# Substitutions in a nanobody against a PadR family regulator

The starting design was a 113-residue nanobody, modelled with its three CDR loops against a patch of helices and loops on a PadR family transcriptional regulator from an Acidobacteriota bacterium. Every structure and binding outcome here was computed rather than measured.

Target sequence: MARSLLTDFELMILLATLRVGEGAYGVAIAREIERTGGRRVVLGAVYTALDRLERNGLVTSTVGEPTAERGGRAKRIFEVTPVGVRAVRSTQNALVSLWTGLPELKGAPS

Starting nanobody: DVQLVESGGGLVQPGGSLRLSCAASESVFRSNAMAWYRQGPGEQRELVAVINSYGIIDYADSVKGRFTISRDNAKNMVYLLMSNLRPEDTAVYYCNRLPRGPWGQGTQVTVSS

Folding the sequences together gives this model.
């Protein structure tokens, strides 16, 4: 019955994954969060969150081809699922509802 | 090793109802999505329903409005309530922990007049 909202970090990871698009791997996702959100990101934390999101069906991953430049290890490539998109929208809607109509927030820049 | 055991299958007439159960050996439901899949004769295994730890539920289009997935975390159980059953719902039904298992042995559901 009760539905949990995404944490701020989970929301940022899903949004960054969507913004990166095709071929989204952990480093690219982390860089996108730092570039657009201004928040420093530990790569290990990104992968921990992505694993939890995958266990819950919000992202899927596949293994890309290994390259010698990356020590021969394959990259995990992430995609946001339709369930993940719905979770993002649900969290955004909840936040907007709480945001709306607060005089203390009037005139704030975007 | 986590074990999943499905039960509740059987023979039912079209329009009938069944409730499938999936028992887990440990409390793995709280951190993972759980899903029901089915495999009909000569067909590939297809996703039927999923419920995750965020409380998000999704269904295959072919079963929307007829099937209901639920879970009881205290009992380590996942359920699939199947209503208004049709012959095309005939399949072995499997419970699975996302993303990669394990799989149970399955329970047969047969819908025929």
């Amino acid at each position: 019955m009760a539905r949990s909202l995404l944490t701020d970090f989970e929301l940022m990871i899903l949004l960054a994954t969507l913004r990166v698009g095709e071929g989204a791997y952990g480093v690219a996702i982390a860089r996108e969060i730092e570039r657009t959100g201004g928040r420093r990101v530990v790569l290990g934390a990104v992968y921990t969150a992505l694993d939890r999101l995958e266990r819950n069906g919000l992202v899927t991953s596949t293994v890309g081809e290994p390259t010698a430049e990356r020590g021969g290890r394959a990259k995990r490539i992430f995609e946001v699922t339709p369930v993940g998109v719905r979770a993002v929208r649900s969290t955004q809607n909840a936040l907007v509802s709480l945001w709306t109509g607060l005089p203390e927030l009037k005139g704030a820049p975007s | 090793d986590v074990q999943l055991v499905e039960s509740g299958g059987g023979l039912v007439q079209p329009g009938g109802s069944l409730r499938l159960s999936c028992a887990a050996s440990e409390s793995v439901f709280r951190s993972n999505a759980m899903a029901w899949y089915r495999q009909g004769p000569g067909e590939q295994r297809e996703l039927v329903a999923v419920i995750n730890s965020y409380g998000i539920i999704d269904y295959a289009d072919s079963v929307k409005g007829r099937f209901t997935i639920s879970r009881d975390n205290a009992k380590n159980m996942v359920y699939l309530l199947m209503s208004n059953l049709r012959p095309e719902d005939t399949a072995v039904y499997y419970c699975n922990r996302l993303p990669r298992g394990p799989w149970g042995q399955g329970t047969q559901v047969t819908v025929s007049s």

Numbering is sequential along each chain, with no antibody scheme. In CDR1, S31, N32 and A33 lay along target R55 and N56. In CDR2, N52 and S53 hydrogen-bonded to target N56, Y54 sat among target S4, L6, E10, N56 and L58, and I56 and D58 met the target helix bearing V83, R86 and A87. In CDR3, P99 and R100 reached target E54.

## Step 1: I56Y

Binder I56 rested against target V83 and A87. With tyrosine, predicted binding was about the same, and the parent sequence, the best design so far, was retained. The ring also reached target R3 and R86, but binder R100 lost its salt bridge to target E54, perhaps offsetting that gain.

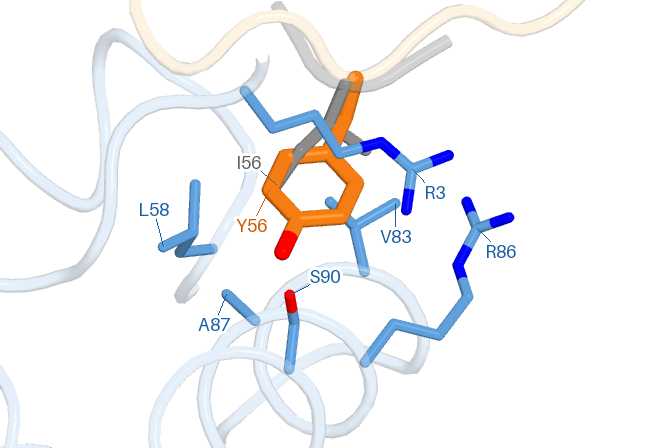
I56Y beside target R3, V83, R86 and A87, with the old side chain gray, the new one orange and target residues blue. Each close-up shows one of several predicted models, with close polar atoms joined by dashes; the description keeps to bonds found in a majority of the models.

## Step 2: A33G

A33 in CDR1 shared a backbone hydrogen bond with target R55 and leaned on N56. The glycine variant was predicted to bind more tightly and became the parent sequence. The hydrogen bond survived while the packing disappeared, so removing the methyl group may have let the backbone settle more comfortably.

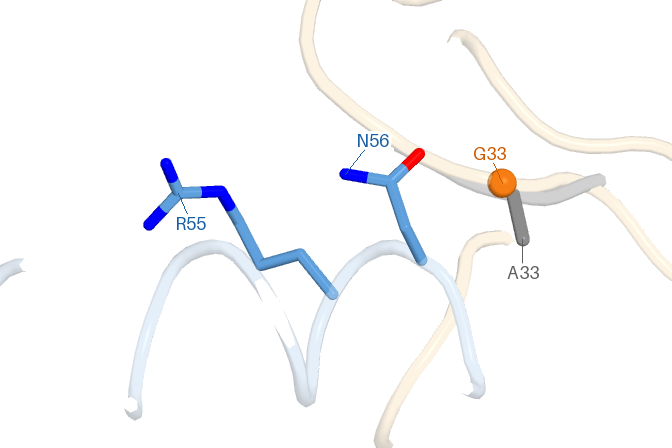
A33G beside target R55 and N56.

## Step 3: S31D+I56Y+P99K

The backbone of binder S31 bonded to target R55 and N56, I56 now touched target R3, V83 and A87, and P99 lay against target E54 and R55. Together the substitutions gave tighter predicted binding, and all were carried forward.

D31 kept the backbone bonds and met target R52, a plausible charge match. Y56 added target R86, while K99 touched only target R55. Binder R100 lost its bonds to target E54 and S61, and D58 eased away from target V83. This step alone could not apportion the credit.

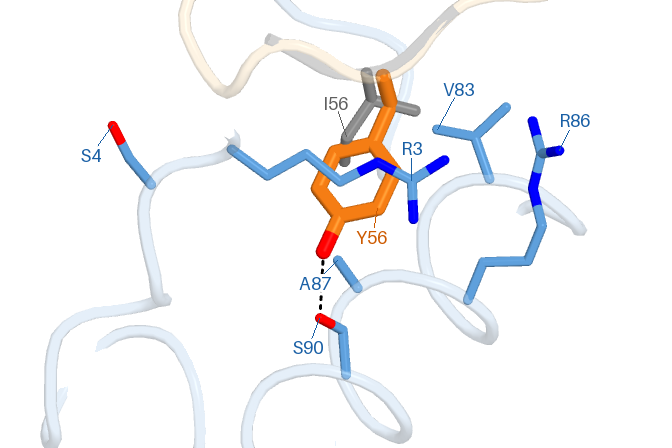
I56Y with target R3, V83, R86 and A87.

## Step 4: Y56R

Binder Y56 spanned target R3, V83, R86 and A87. The arginine variant was predicted to bind far more weakly and was dropped. It could not be placed reliably, though repulsion from the target's arginines is a reasonable guess at the cause.

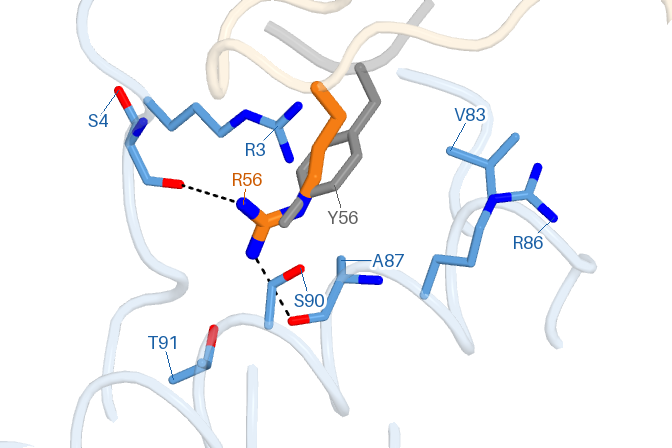
Y56R near target R3, V83, R86 and A87.

## Step 5: K99E

K99 in CDR3 lay against target R55. Reversing its charge weakened predicted binding, so lysine stayed. Glutamate found no lasting contact, possibly because it is shorter and shares the charge of nearby target E54.

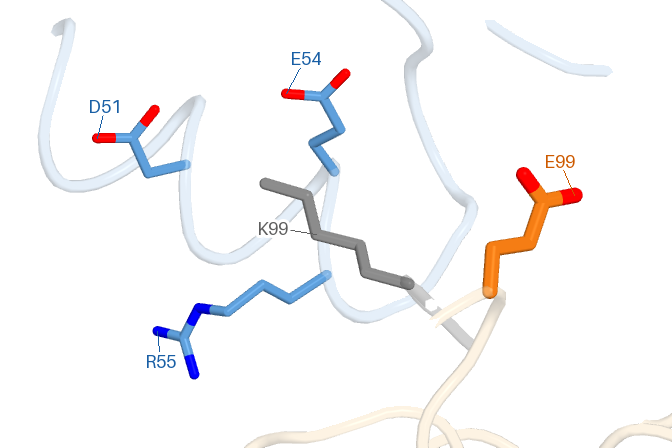
K99E near target D51, E54 and R55.

## Step 6: L98I

L98 in CDR3 touched target N56. Isoleucine left predicted binding essentially unchanged and was not adopted. It made the same contact, suggesting that either aliphatic shape fitted.

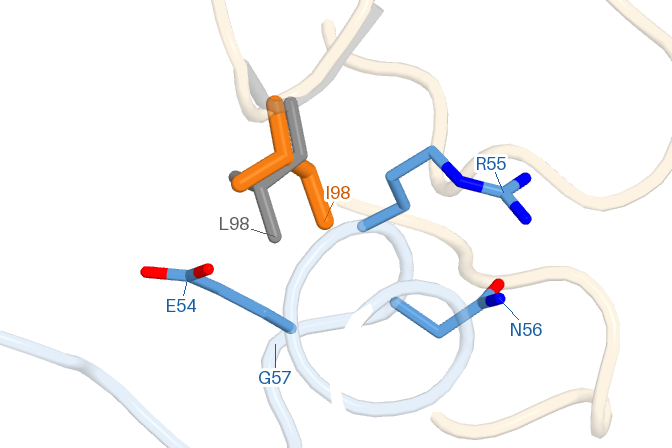
L98I beside target R55, N56 and G57.

## Step 7: K99Y

Binder K99, still against target R55, became tyrosine. This variant was predicted to bind more weakly and was set aside. Like glutamate, the ring made no persistent contact, which suggests that a flexible, positive side chain suited the site better.

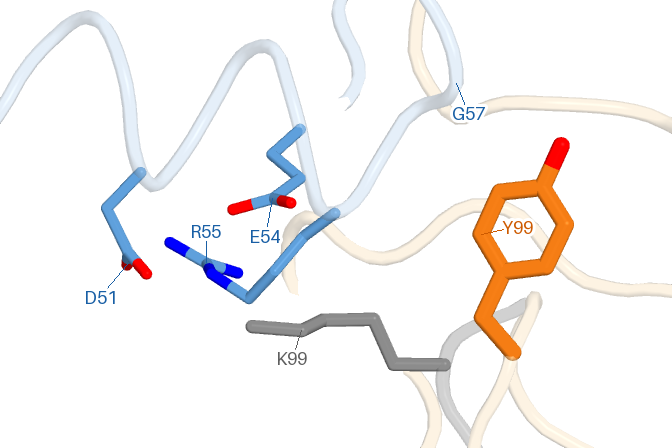
K99Y near target D51, E54 and R55.

## Step 8: D58E

D58 in CDR2 by now only grazed target V83 and R86. With glutamate, the nanobody was predicted to bind more tightly, and this became the parent sequence.

E58 rested on target V83 and formed a salt bridge with R86, the extra methylene probably supplying the necessary reach. Elsewhere, binder K99 came near the like charge of target R76.

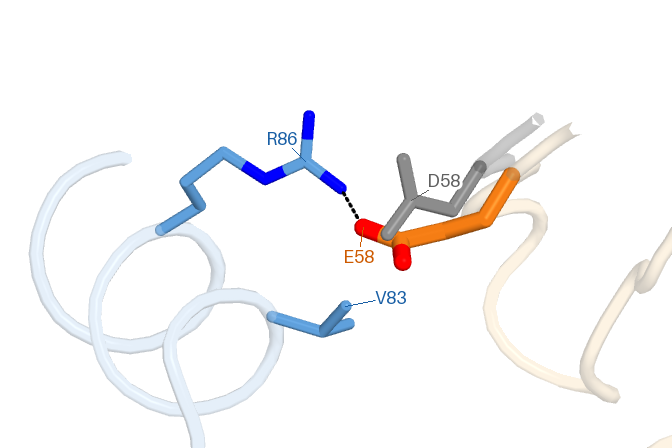
D58E with target V83 and R86.

## Step 9: Y56Q

Glutamine replaced the binder ring that covered target R3, V83, R86 and A87. Predicted binding weakened, and tyrosine was kept. Q56 touched target V83 and hydrogen-bonded to its backbone but gave up the other contacts. The new bond apparently could not replace the ring's broad surface.

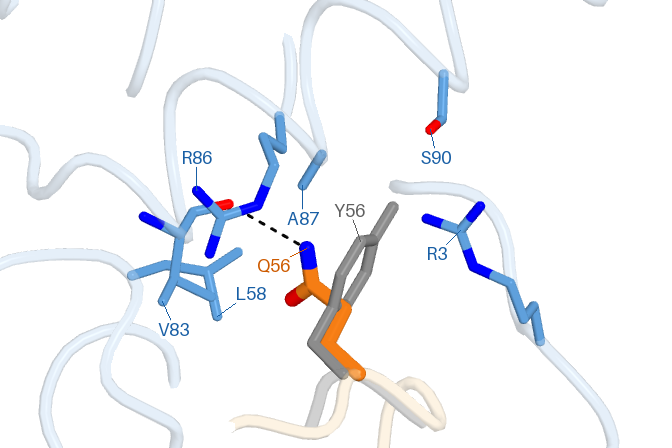
Y56Q among target R3, V83, R86 and A87.

## Step 10: G55D+Y56F+L98E

Binder G55 brushed target M1 and R3, Y56 lay between target R3 and the V83 helix, and L98 skimmed target R55, N56 and G57. The combination was predicted to bind far more weakly and was discarded.

F56 kept the ring contacts, while both acids engaged only marginally. Binder Y54 lost its backbone bond to target S4, framework R71 left target M1, and K99 no longer rested on target E54. Poorly paired charges may have disturbed the fit, but no substitution was isolated.

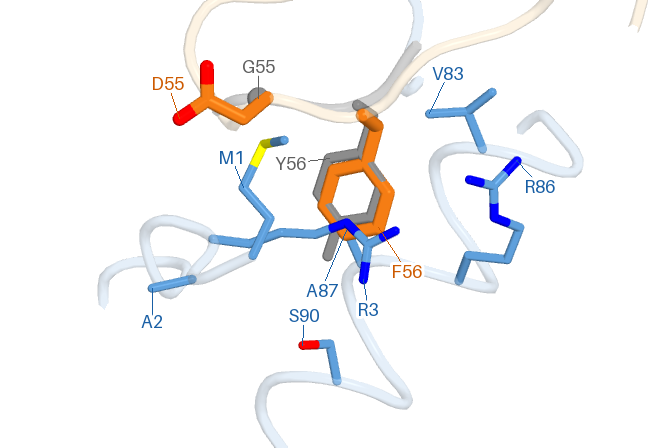
Y56F and G55D near target M1, A2, R3, V83 and R86.

## Step 11: D31N+N32Q+K99Q

In the parent sequence, D31 and K99 formed salt bridges with target R52 and E54, respectively, and N32 hydrogen-bonded to target R55. The variant was predicted to bind more weakly and was not kept.

N31 preserved a backbone bond to target N56, while Q32 and Q99 simply leaned on target R55. Losing the salt bridges and the hydrogen bond probably mattered, in unknown shares.

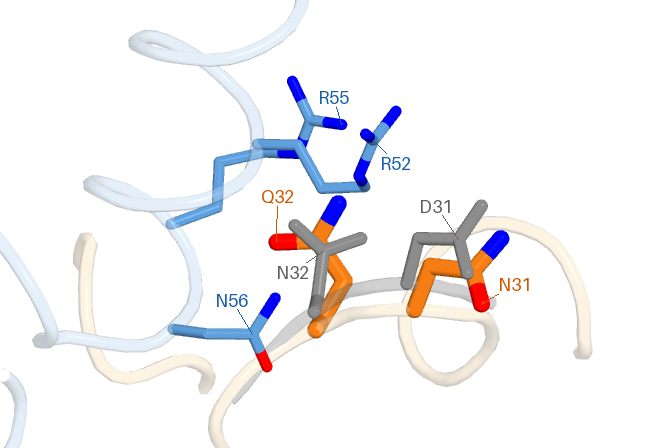
D31N and N32Q with target R52, R55 and N56.

## Step 12: D31Y+G55D+Y56F

Binder D31 paired with target R52, G55 hovered by target M1 and R3, and Y56 covered target R3 and the V83 helix. Predicted binding was weaker, leaving the parent sequence in place.

Y31 made backbone bonds to target R55 and N56 but no salt bridge. D55 met target R3, F56 retained the ring contacts, and binder R71 again left target M1. The milder loss than in step 10 hints that L98E hurt there, although position 31 also differed.

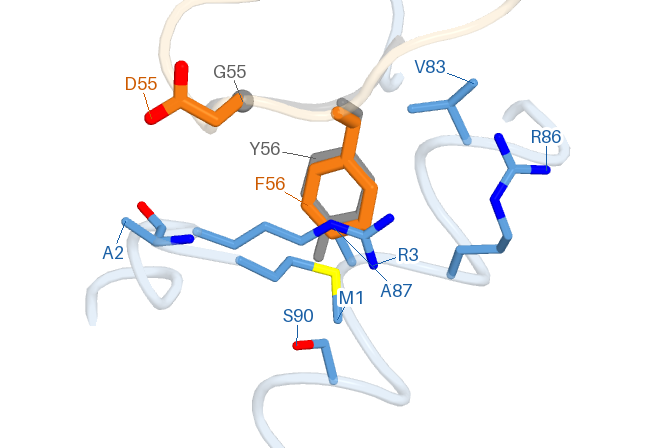
Y56F and G55D beside target M1, R3, V83 and A87.

## Step 13: R100G

R100 in CDR3 no longer had a stable partner on the target. Glycine was predicted to bind about equally well and was not adopted. It made no lasting contact either, and binder K99 moved away from target R76 without evident benefit.

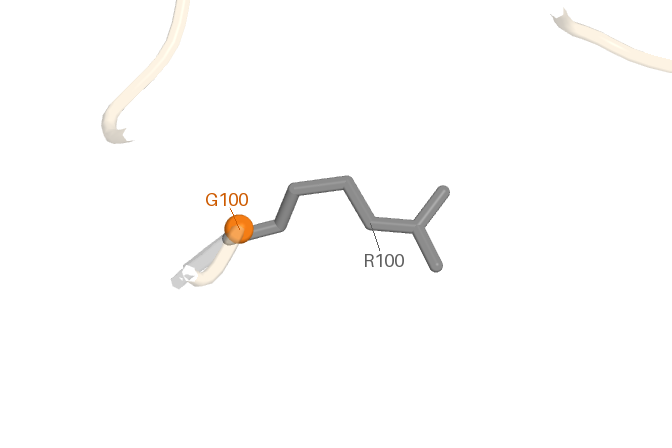
R100G, with no target residue close enough to be drawn.

## Step 14: G33S+N52M+Y56N

Binder G33 bonded through its backbone to target R55 and N56, N52 bonded to the backbone of target N56, and Y56 lay across target R3 and the V83 helix. Predicted binding fell sharply, and the variant was rejected. No dependable pose emerged. Crowding at 33, a lost hydrogen bond at 52 and the missing ring at 56 could each have contributed.

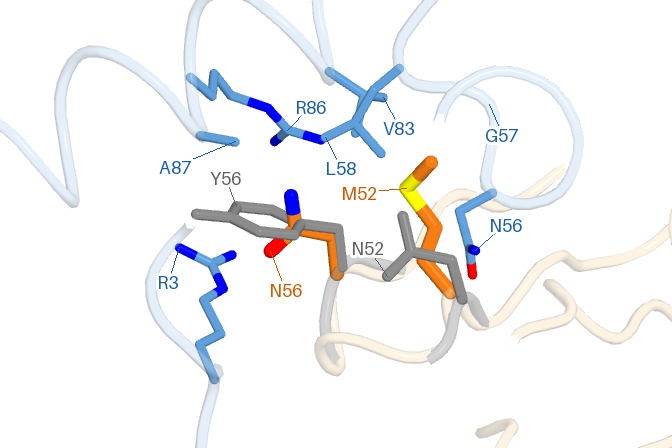
N52M and Y56N laid onto the earlier design's pose, near target R3, N56, L58 and V83.

## Step 15: Y54Q

Y54 in CDR2 nestled among target L6, E10, N56 and L58, hydrogen-bonding to E10, R52 and, backbone to backbone, S4. The glutamine variant was predicted to bind far more weakly, so tyrosine stayed. Its placement was uncertain, but glutamine presumably could not both fill the space by the leucines and reach the polar partners.

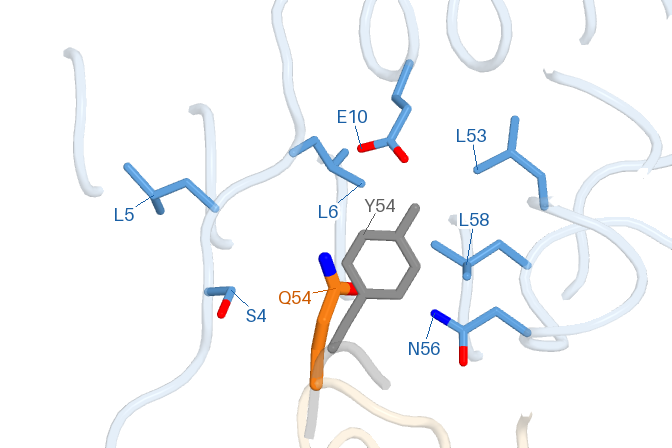
Y54Q among target S4, L6, E10, N56 and L58.

## Step 16: G33R

Binder G33 held its backbone against target R55 and N56. Arginine made predicted binding much weaker and was discarded. There was no trustworthy pose to inspect, but where glycine had outperformed alanine, a large cation beside target R55 probably had no room.

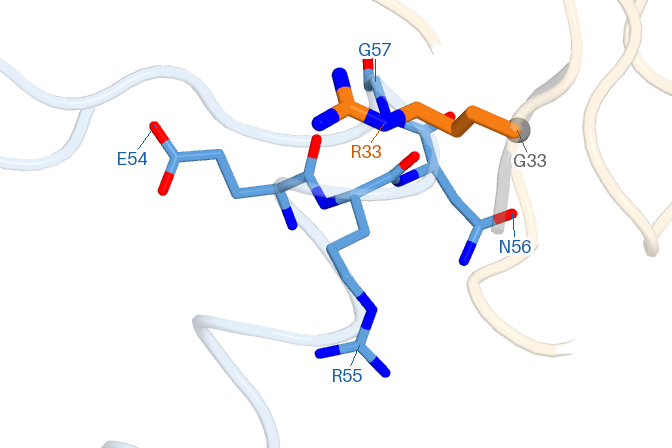
G33R laid onto the earlier design's pose, beside target E54, R55 and N56.

## Step 17: G55V

G55 in CDR2 made only glancing contact with target M1 and R3. With valine the design was predicted to bind more weakly, and glycine remained. V55 settled against target M1 while binder R71 lost that contact, as in both G55D variants. A side chain here may displace R71 or strain the loop.

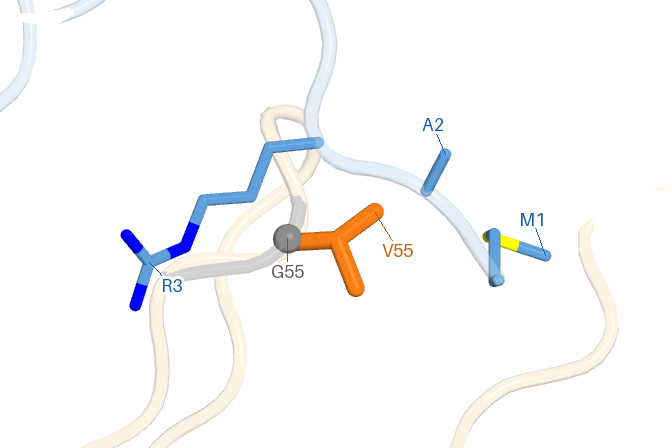
G55V near target M1, A2 and R3.

## Step 18: S53T

S53 in CDR2 bonded to target N56 through both backbone and side chain. Threonine made no appreciable difference to predicted binding, so serine was retained. T53 preserved those bonds and added some packing against the same residue, suggesting that the shared hydroxyl mattered more than the methyl.

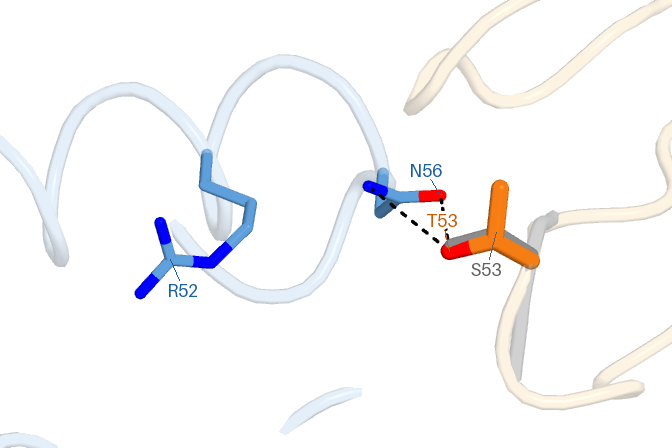
S53T with target R52 and N56.

## Step 19: Y56I

Binder Y56, against target R3, V83, R86 and A87, reverted to isoleucine. The revertant was predicted to bind more weakly and was not kept. I56 reached only target V83 and A87, and binder K99 lost its salt bridge to target E54. Tyrosine, neutral in step 1, thus helped in this background, perhaps by steadying the whole pose.

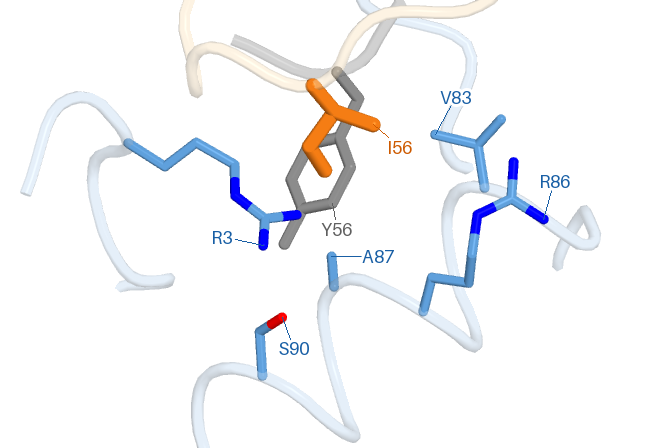
Y56I beside target R3, V83, R86 and A87.

## The resulting design: S31D+A33G+I56Y+D58E+P99K

The best design was the parent sequence established in step 8. It was predicted to bind far more tightly than the start, with moderate confidence in the modelled interface.

Final nanobody: DVQLVESGGGLVQPGGSLRLSCAASESVFRDNGMAWYRQGPGEQRELVAVINSYGYIEYADSVKGRFTISRDNAKNMVYLLMSNLRPEDTAVYYCNRLKRGPWGQGTQVTVSS

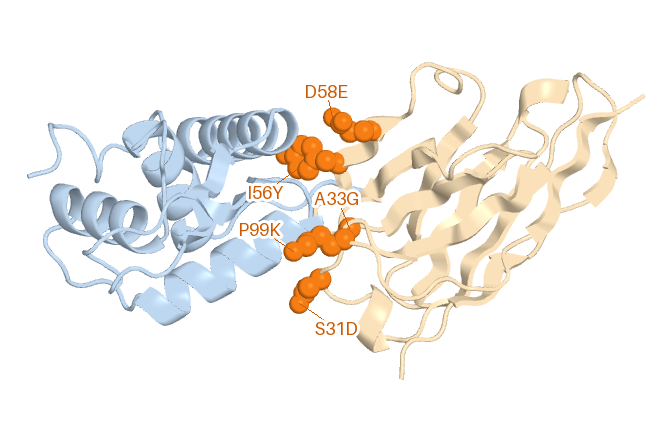
The whole final complex, with the target pale blue, the binder pale orange and side chains that differ from the start as orange spheres.

## What this target wants from a binder

The predictions favored close hydrogen bonding around target R55 and N56, supplied by binder residues 31 to 33, N52 and a small hydroxyl side chain at 53. They preferred glycine at binder positions 33 and 55, tyrosine at 54 for combined packing and hydrogen bonding, and tyrosine at 56 to span target R3 and the V83 helix.

Around that center they favored complementary charges with enough reach: binder D31 for target R52, E58 for target R86, and K99 for target E54. Binder position 98 tolerated isoleucine, and 100 needed no side chain. The predictions argued against bulk at binder positions 33 and 55, glutamine in place of either tyrosine, a positive charge at 56, and glutamate or tyrosine at 99.